Side-chain changes in a minibinder for a response regulator receiver protein

The target is a response regulator receiver protein from Sphingobacteriaceae, and the sequence shown may be one domain of it.

Target sequence: MKTQILIVDDDLSILKLLNFILSKDYDLVVKNSGLEALSWLEEGNDPGLVISDLQMPYIDGLTFVRNLKISGFYKDTPIIVLSGADNLNELVAEMPFTINAHLKKPFNPAALKTAITQVLNIYDSTEYTN

The site combines a helical stretch of the target, from Ser13 to Asp25, with the loop from Lys105 to Asn108 and the helix that follows, which carries Pro109 and Lys113. The binder is a helical minibinder of 82 residues.

Starting binder: PTAKEIFRERVLAWLEENPEFAESPKEYADDFIAFGNILVEEVLRMRGIEVEKASEYEYYELFEEYWFVVAEVLEEIEEANQ

Structure prediction before any mutation:
């Protein structure tokens, strides 16, 4: 059974790209606003990973991520931030919570796939004891 | 020629040589990614930019443009096969 990933980004082109590169290995749910993503989660859905943009013109992605982190149910759900913000490293460093990874847009598709694997611990060969 | 024109010419030729990619594109996502990296590097070289010295922004902005061309071409191929 494929891990379900919720992707939140207002750029439909990014959603199409992510769906294309990831849908072979993952069950993708794509939402183009934080409100639609919250509504979907409030229906009782439980994704294994959330990939969220921060820089959305209509919905504050930082607020969306913060809502997940203060949630009793979603606080431990892995989060990767994918953002075009010039100051992404500073934004992440100033967050009052931790996220599991962040990447800048435009992004390297291979780097994103690696980040997902590492966050999910699917490919944790560096911790191998054998 | 523009990056879009280069990408379109090269993608069309590549899919002619590899028709299974157009038939099941999601199964071959890694091949599309690899080809995109090749083409972006070619465009960077045509602009006189060493690949190692290109910024990530410049590199992956071109990759995004490549991706849009792929999506357009795949839709055209589907329509032609109806």
């Amino acid at each position: 059974m494929k891990t379900q990933i919720l992707i939140v980004d207002d750029d439909l082109s990014i959603l199409k790209l992510l769906n294309f590169i990831l849908s072979k290995d993952y069950d993708l749910v794509v939402k183009n606003s934080g409100l639609e993503a919250l509504s979907w989660l409030e229906e009782g859905n439980d994704p294994g990973l959330v990939i969220s943009d921060l820089q959305m013109p209509y919905i504050d992605g930082l607020t969306f991520v913060r809502n997940l982190k203060i949630s009793g149910f979603y606080k431990d759900t892995p989060i990767i931030v994918l953002s075009g913000a010039d100051n992404l490293n500073e934004l992440v460093a100033e967050m009052p919570f931790t996220i599991n990874a962040h990447l800048k847009k435009p992004f390297n598709p291979a780097a994103l796939k690696t980040a997902i694997t590492q966050v999910l611990n699917i490919y944790d060969s560096t911790e191998y004891t054998n | 020629p523009t990056a879009k024109e280069i990408f379109r010419e090269r993608v069309l030729a590549w899919l002619e040589e590899n028709p299974e990619f157009a038939e099941s594109p999601k199964e071959y996502a890694d091949d599309f990614i690899a080809f995109g990296n090749i083409l972006v590097e070619e465009v960077l070289r045509m602009r006189g930019i060493e690949v190692e010295k290109a910024s990530e922004y410049e590199y992956y902005e071109l990759f995004e443009e490549y991706w849009f061309v792929v999506a357009e071409v795949l839709e055209e191929i589907e329509e032609a096969n109806q």

All structures and outcomes here are computed rather than measured, so read every effect on binding as a prediction. Each candidate is made from the best design so far, called the template, and is compared with it.

Candidate 1. Is a colleague right that E61I with E64L weakens binding? Prediction: Yes, this candidate binds more poorly. Two glutamates on binder helix 4 give up their charges for hydrophobic side chains. Neither the template nor the candidate can be placed reliably on the target, so no contacts explain the decline.

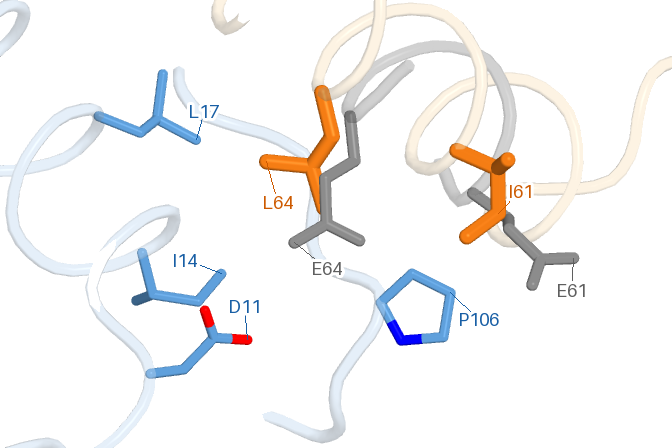
E61I and E64L are shown with target Asp11, Ile14, Leu17 and Pro106, with old side chains gray, new ones orange and target residues blue. Each close-up shows one of several predicted models, with close polar atoms joined by dashes; a bond that most other predictions lack is treated as absent in the text.

Candidate 2. If we make Y60L, do we lose affinity? Prediction: Yes, affinity falls. Binder Tyr60, on helix 4, loses its ring and hydroxyl to become a smaller, purely hydrophobic residue. The binding geometry is uncertain before and after, but simply shrinking this side chain appears insufficient.

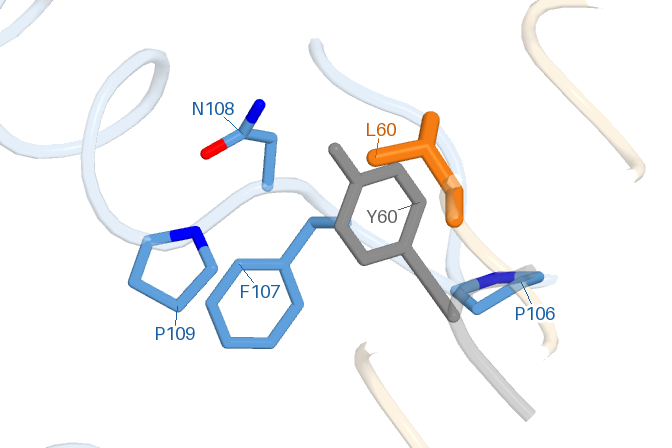
Y60L is shown with target Pro106, Phe107, Asn108 and Pro109.

Candidate 3. Could E27D with Y60E strengthen binding? Prediction: No, the pair likely reduces it. An acidic side chain on binder helix 3 becomes shorter, and position 60 gains a negative charge. There is still no dependable model of the complex, and the two effects cannot be separated.

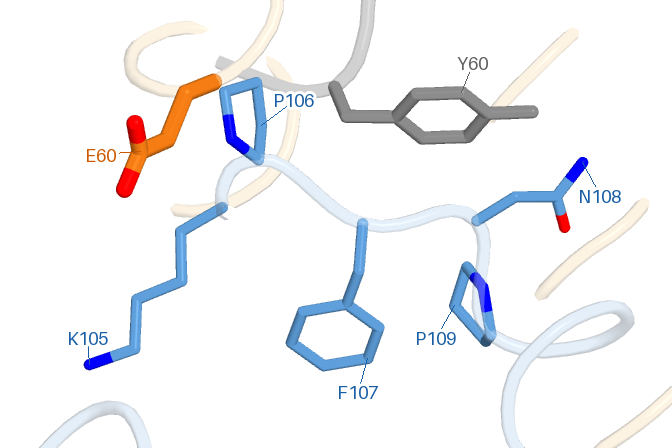
Y60E is shown with target residues Lys105 through Pro109.

Candidate 4. Is it true that D30Y with W67I binds more poorly than the template? Prediction: Yes, binding is weaker. Binder helix 3 trades an acid for an aromatic ring, while helix 4 trades bulky tryptophan for β-branched isoleucine. With neither design settling into a clear position, the cause remains open.

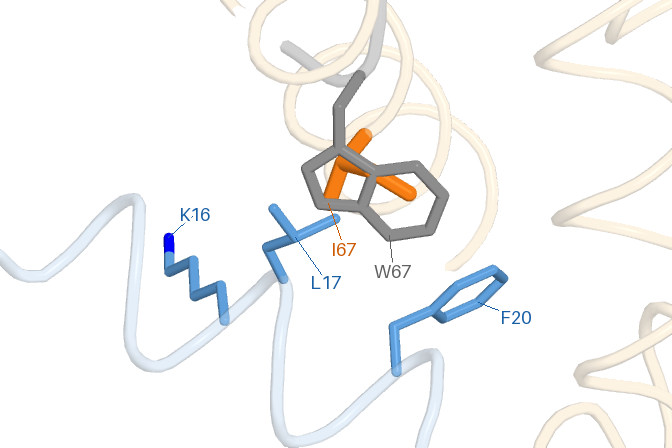
W67I is shown with target Lys16, Leu17 and Phe20.

Candidate 5. Do P25M and K26W together cost affinity? Prediction: Yes, affinity drops. Large hydrophobic side chains replace a rigid proline and a charged lysine near the start of binder helix 3. The interface remains too poorly defined to say what either one touches.

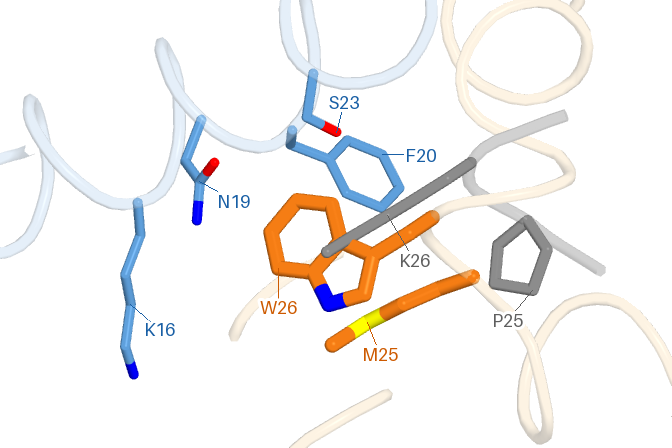
P25M and K26W are shown with target Lys16, Asn19, Phe20 and Ser23.

Candidate 6. Could I33F with F68S boost affinity? Prediction: No, it likely lowers affinity. The binder gains an aromatic ring on helix 3 and loses one on helix 4, where a small polar serine takes its place. Docking is uncertain for both designs, so no particular contact can be blamed.

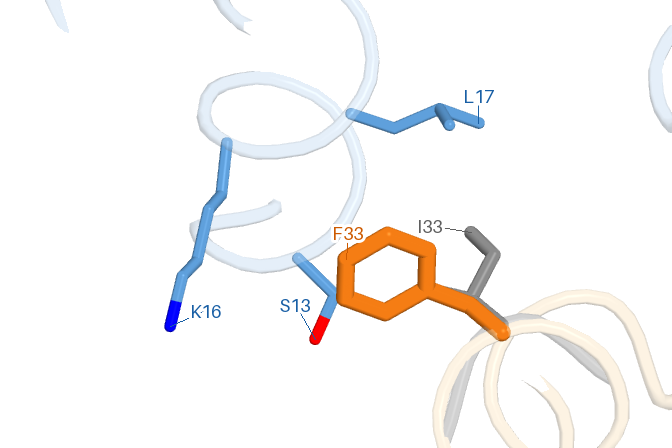
I33F is shown with target Ser13, Lys16 and Leu17, with the old binder laid onto the new pose.

Candidate 7. A colleague expects F63Y to weaken binding; do you agree? Prediction: Yes, it binds less well. The change adds only a hydroxyl to binder Phe63 on helix 4. Burying a hydroxyl without a partner can be costly, but there is no trustworthy placement to test that idea against. The starting design remains the template.

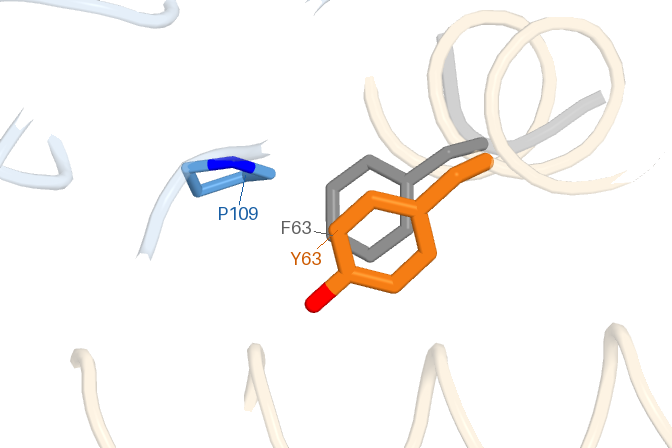
F63Y is shown with target Pro109.

Candidate 8. If we make Y60N and W67L, do we lose affinity? Prediction: No, we gain a great deal. Unlike the template, this candidate takes up a well-defined position. Binder Asn60 forms a hydrogen bond to the backbone of target Pro106 and rests against Pro106, Phe107 and Asn108. Two turns along helix 4, binder Leu67 meets target Leu17. A short amide plausibly suits the loop's exposed backbone, while leucine offers a hydrophobic partner without tryptophan's bulk. Neither change is tested alone, so they share the credit, and both enter the template.

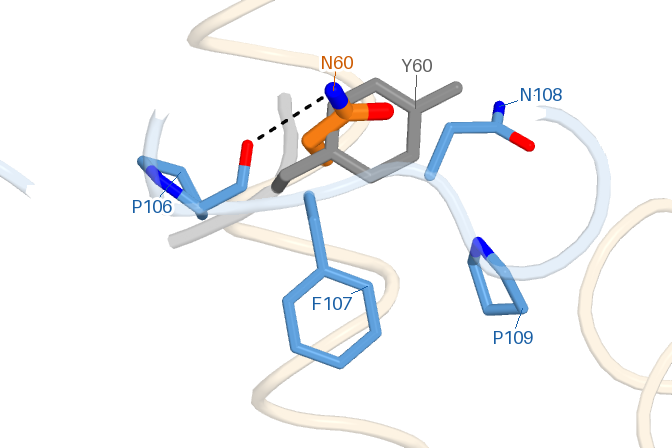
Y60N is shown with target Pro106, Phe107, Asn108 and Pro109.

Candidate 9. Could A71L tighten binding? Prediction: Yes, likely by a large margin. Binder Ala71, on helix 4, only grazes target Lys16. Leucine reaches further and lies against Lys16, Leu17 and Phe20. It probably fills space that a methyl group leaves open, burying nonpolar surface next to binder Leu67. A71L joins Y60N and W67L in the template.

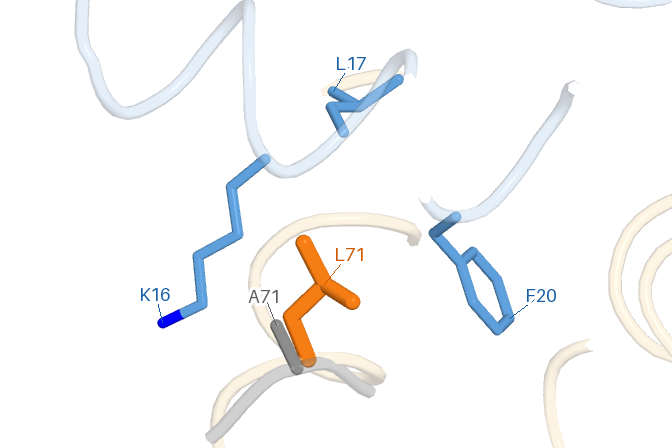
A71L is shown with target Lys16, Leu17 and Phe20.

Candidate 10. Is a colleague right to suspect that E72D weakens binding? Prediction: No, binding is comparable. Neither glutamate nor aspartate at this helix 4 position keeps a lasting contact with the target. The charge is also preserved, so the interface presumably sees little difference. The template keeps Glu72.

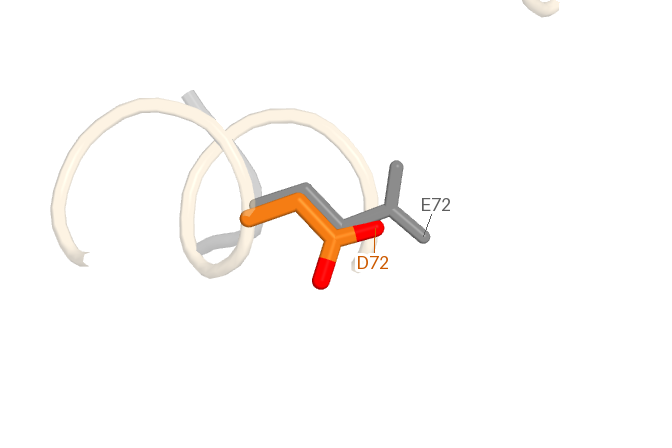
E72D is shown with no target residue close enough to be drawn.

Candidate 11. Do we give up affinity with E61R and E64Q? Prediction: No, affinity is roughly kept. On binder helix 4, position 61 only brushes target Pro106 whether its charge is negative or positive. Position 64 sits against that proline as either glutamate or glutamine, which suggests that this contact depends more on shape than on charge. The template is unchanged.

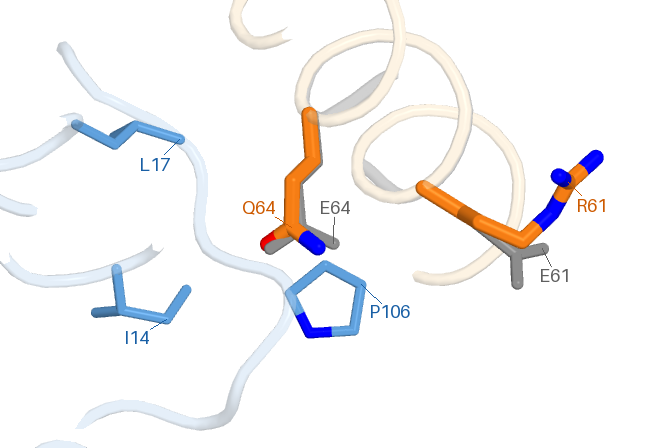
E61R and E64Q are shown with target Ile14, Leu17 and Pro106.

Candidate 12. Could N60S with L67V improve binding? Prediction: No, it likely reduces binding sharply. Binder Ser60 still touches target Pro106 and Phe107, but loses the backbone hydrogen bond and the contact with Asn108. Binder Val67 still meets target Leu17, yet binder Leu71 parts from that residue, and binder Ile33 parts from target Pro109. A new salt bridge from binder Asp30 to target Lys24 does not compensate. The shorter side chains seem to alter how the binder sits, though their separate shares are unknown.

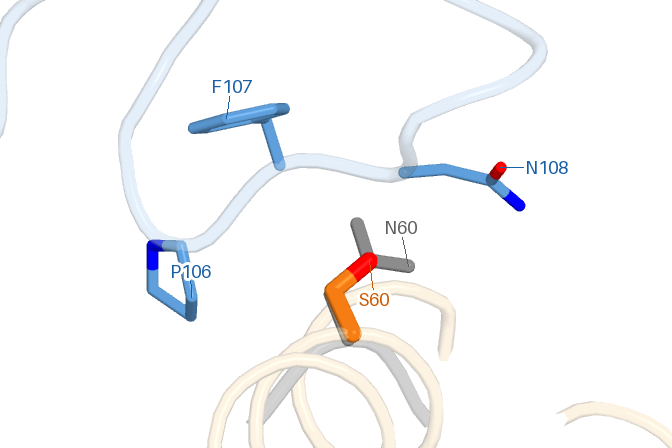
N60S is shown with target Pro106, Phe107 and Asn108.

Candidate 13. Is it true that E61R alone binds more poorly than the template? Prediction: No, the two bind about equally. Binder Arg61, like the glutamate it replaces, makes only glancing contact with target Pro106. As in candidate 11, reversing the charge at this edge of the interface appears to matter little. Glu61 stays in the template.

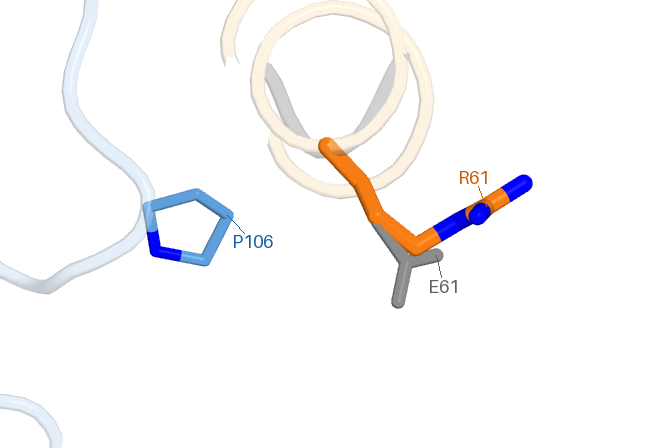
E61R is shown with target Pro106.

Candidate 14. If we make I33Y and V70L, does affinity suffer? Prediction: Yes, it falls steeply. Binder Ile33, on helix 3, rests against target Pro109, whereas tyrosine only skims Phe20, Ile21, Pro109 and Lys113. On helix 4, position 70 keeps its contact with target Phe20. Elsewhere the binder loses the Asp30 salt bridge to target Lys113, the Asn60 hydrogen bond to target Pro106, and the Leu74 contact with target Phe20, while its Lys26 gains a hydrogen bond to target Ser23. Such scattered losses suggest that the added bulk shifts the whole binder.

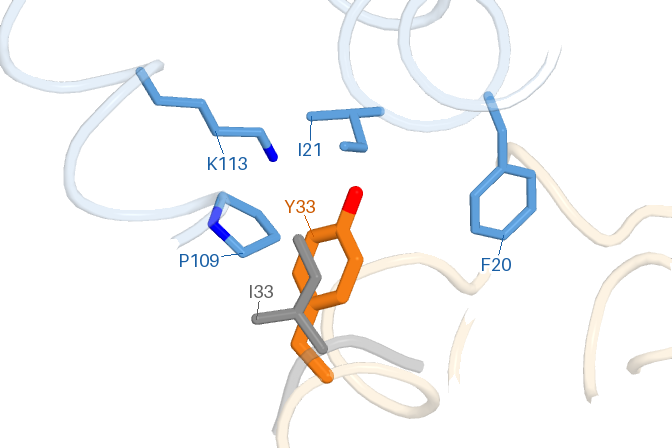
I33Y is shown with target Phe20, Ile21, Pro109 and Lys113.

Candidate 15. Could F32K with Y59T raise affinity? Prediction: No, binding is likely far weaker. Binder Phe32, on helix 3, lies against target Phe20, which lysine hardly touches. On helix 4, threonine gives up the faint contact of Tyr59 with target Asn108. Binder Ile33 also loses target Pro109, and binder Val70 loses target Phe20. A charged residue in the hydrophobic cluster around Phe20 is a plausible cause, but Y59T may contribute.

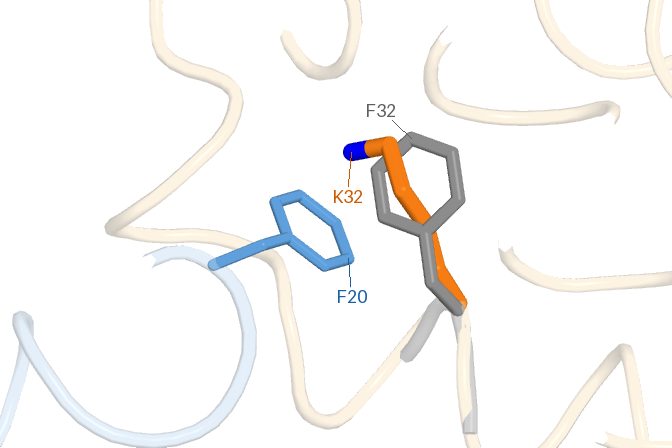
F32K is shown with target Phe20.

Candidate 16. A colleague thinks L67D with F68V weakens binding; is that so? Prediction: Yes, and greatly. Binder Asp67 remains against target Leu17, but sets a carboxylate where leucine provided a nonpolar match. Next to it, valine loses the contacts that binder Phe68 makes with target Ser13 and Leu17. Burying a charge and removing a ring could both be costly, and a new contact between binder Ala29 and target Ile21 does not offset the loss.

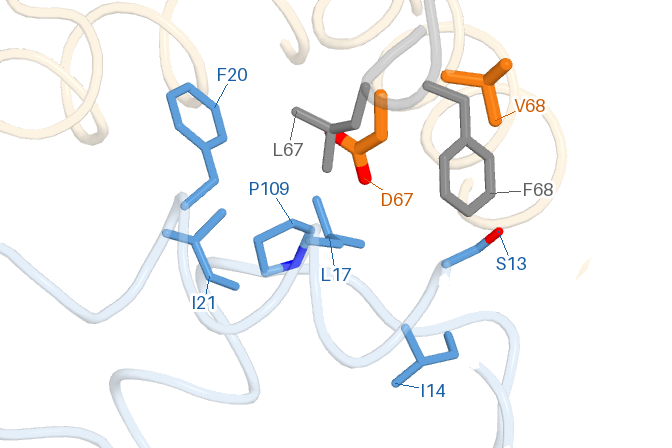
L67D and F68V are shown with target Ser13, Ile14, Leu17, Phe20, Ile21 and Pro109.

Candidate 17. Do we lose affinity by making I33Y and F68Y? Prediction: Yes, the loss is large. Binder Tyr33 keeps the contact with target Pro109. Binder Tyr68 keeps those with target Ser13 and Leu17, and adds a hydrogen bond to the Ser13 backbone. The only contact lost is between binder Leu71 and target Lys16, which hardly explains so large a drop. I33Y also appears in candidate 14, making it a suspect, but it is never tested alone. The template stays as it is.

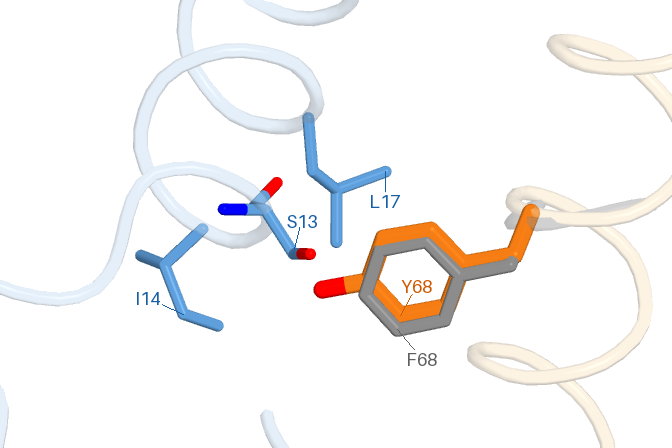
F68Y is shown with target Ser13, Ile14 and Leu17.

Candidate 18. Could F63L with E64Q boost binding? Prediction: Yes, it likely does. Binder positions 63 and 64 keep their contacts with target Pro109 and Pro106, respectively. The gains come elsewhere: binder Ala29 reaches target Phe20, binder Ile33 reaches target Ile21, and binder Asn60 adds a hydrogen bond to target Asn108. The smaller leucine may let both helices settle closer. E64Q makes little difference alongside E61R in candidate 11, which points toward F63L without isolating it. Both changes are carried forward.

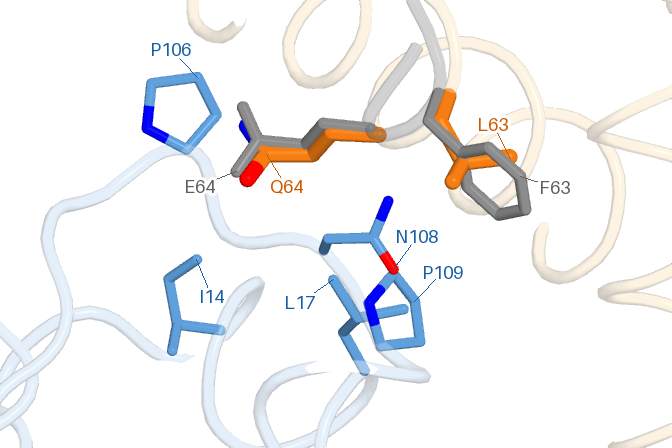
F63L and E64Q are shown with target Ile14, Leu17, Pro106, Asn108 and Pro109.

The best design overall is candidate 18, which carries Y60N, F63L, E64Q, W67L and A71L. It is predicted to bind far better than the starting design, and its interface is modeled with confidence.

Final binder: PTAKEIFRERVLAWLEENPEFAESPKEYADDFIAFGNILVEEVLRMRGIEVEKASEYEYNELLQEYLFVVLEVLEEIEEANQ

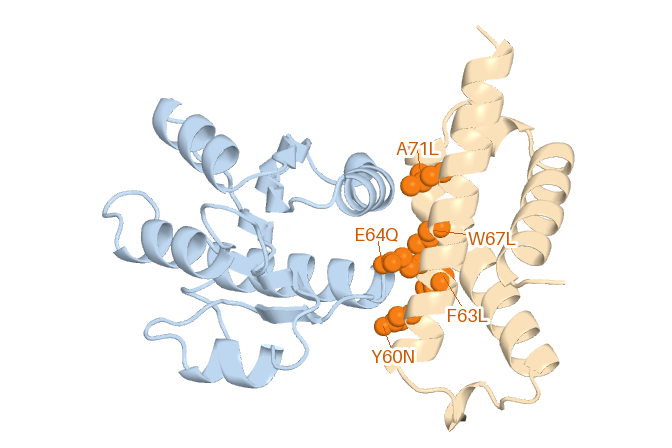
The final complex is shown with the target pale blue, the binder pale orange, and the side chains that differ from the start as orange spheres.

What does this target want from a binder? Along the target helix, the predictions favor a continuous hydrophobic face. Binder Leu67, Phe68 and Leu71 cover target Leu17, while binder Ala29, Phe32, Val70, Leu71 and Leu74 surround target Phe20. Leucine in place of alanine at position 71 has the clearest support, because that change is made alone.

At and beyond the target loop, the predictions favor a compact hydrogen-bonding side chain among moderately sized nonpolar ones. Binder Asn60 bonds to the backbone of target Pro106 and to Asn108, and binder Tyr57 and Gln64 also rest against that proline. Binder Leu63 and Ile33 meet target Pro109, with Ile33 reaching target Ile21 as well. Binder Asp30 pairs with target Lys113, although it also lies near the like charge of target Asp25.

The predictions argue against charges at binder positions 32 and 67, aromatic bulk at 33, and shorter side chains in place of Asn60, Leu67 or Phe68, though each of these warnings rests on paired changes. Binder positions 61 and 72 tolerate the changes tried, with no predicted gain.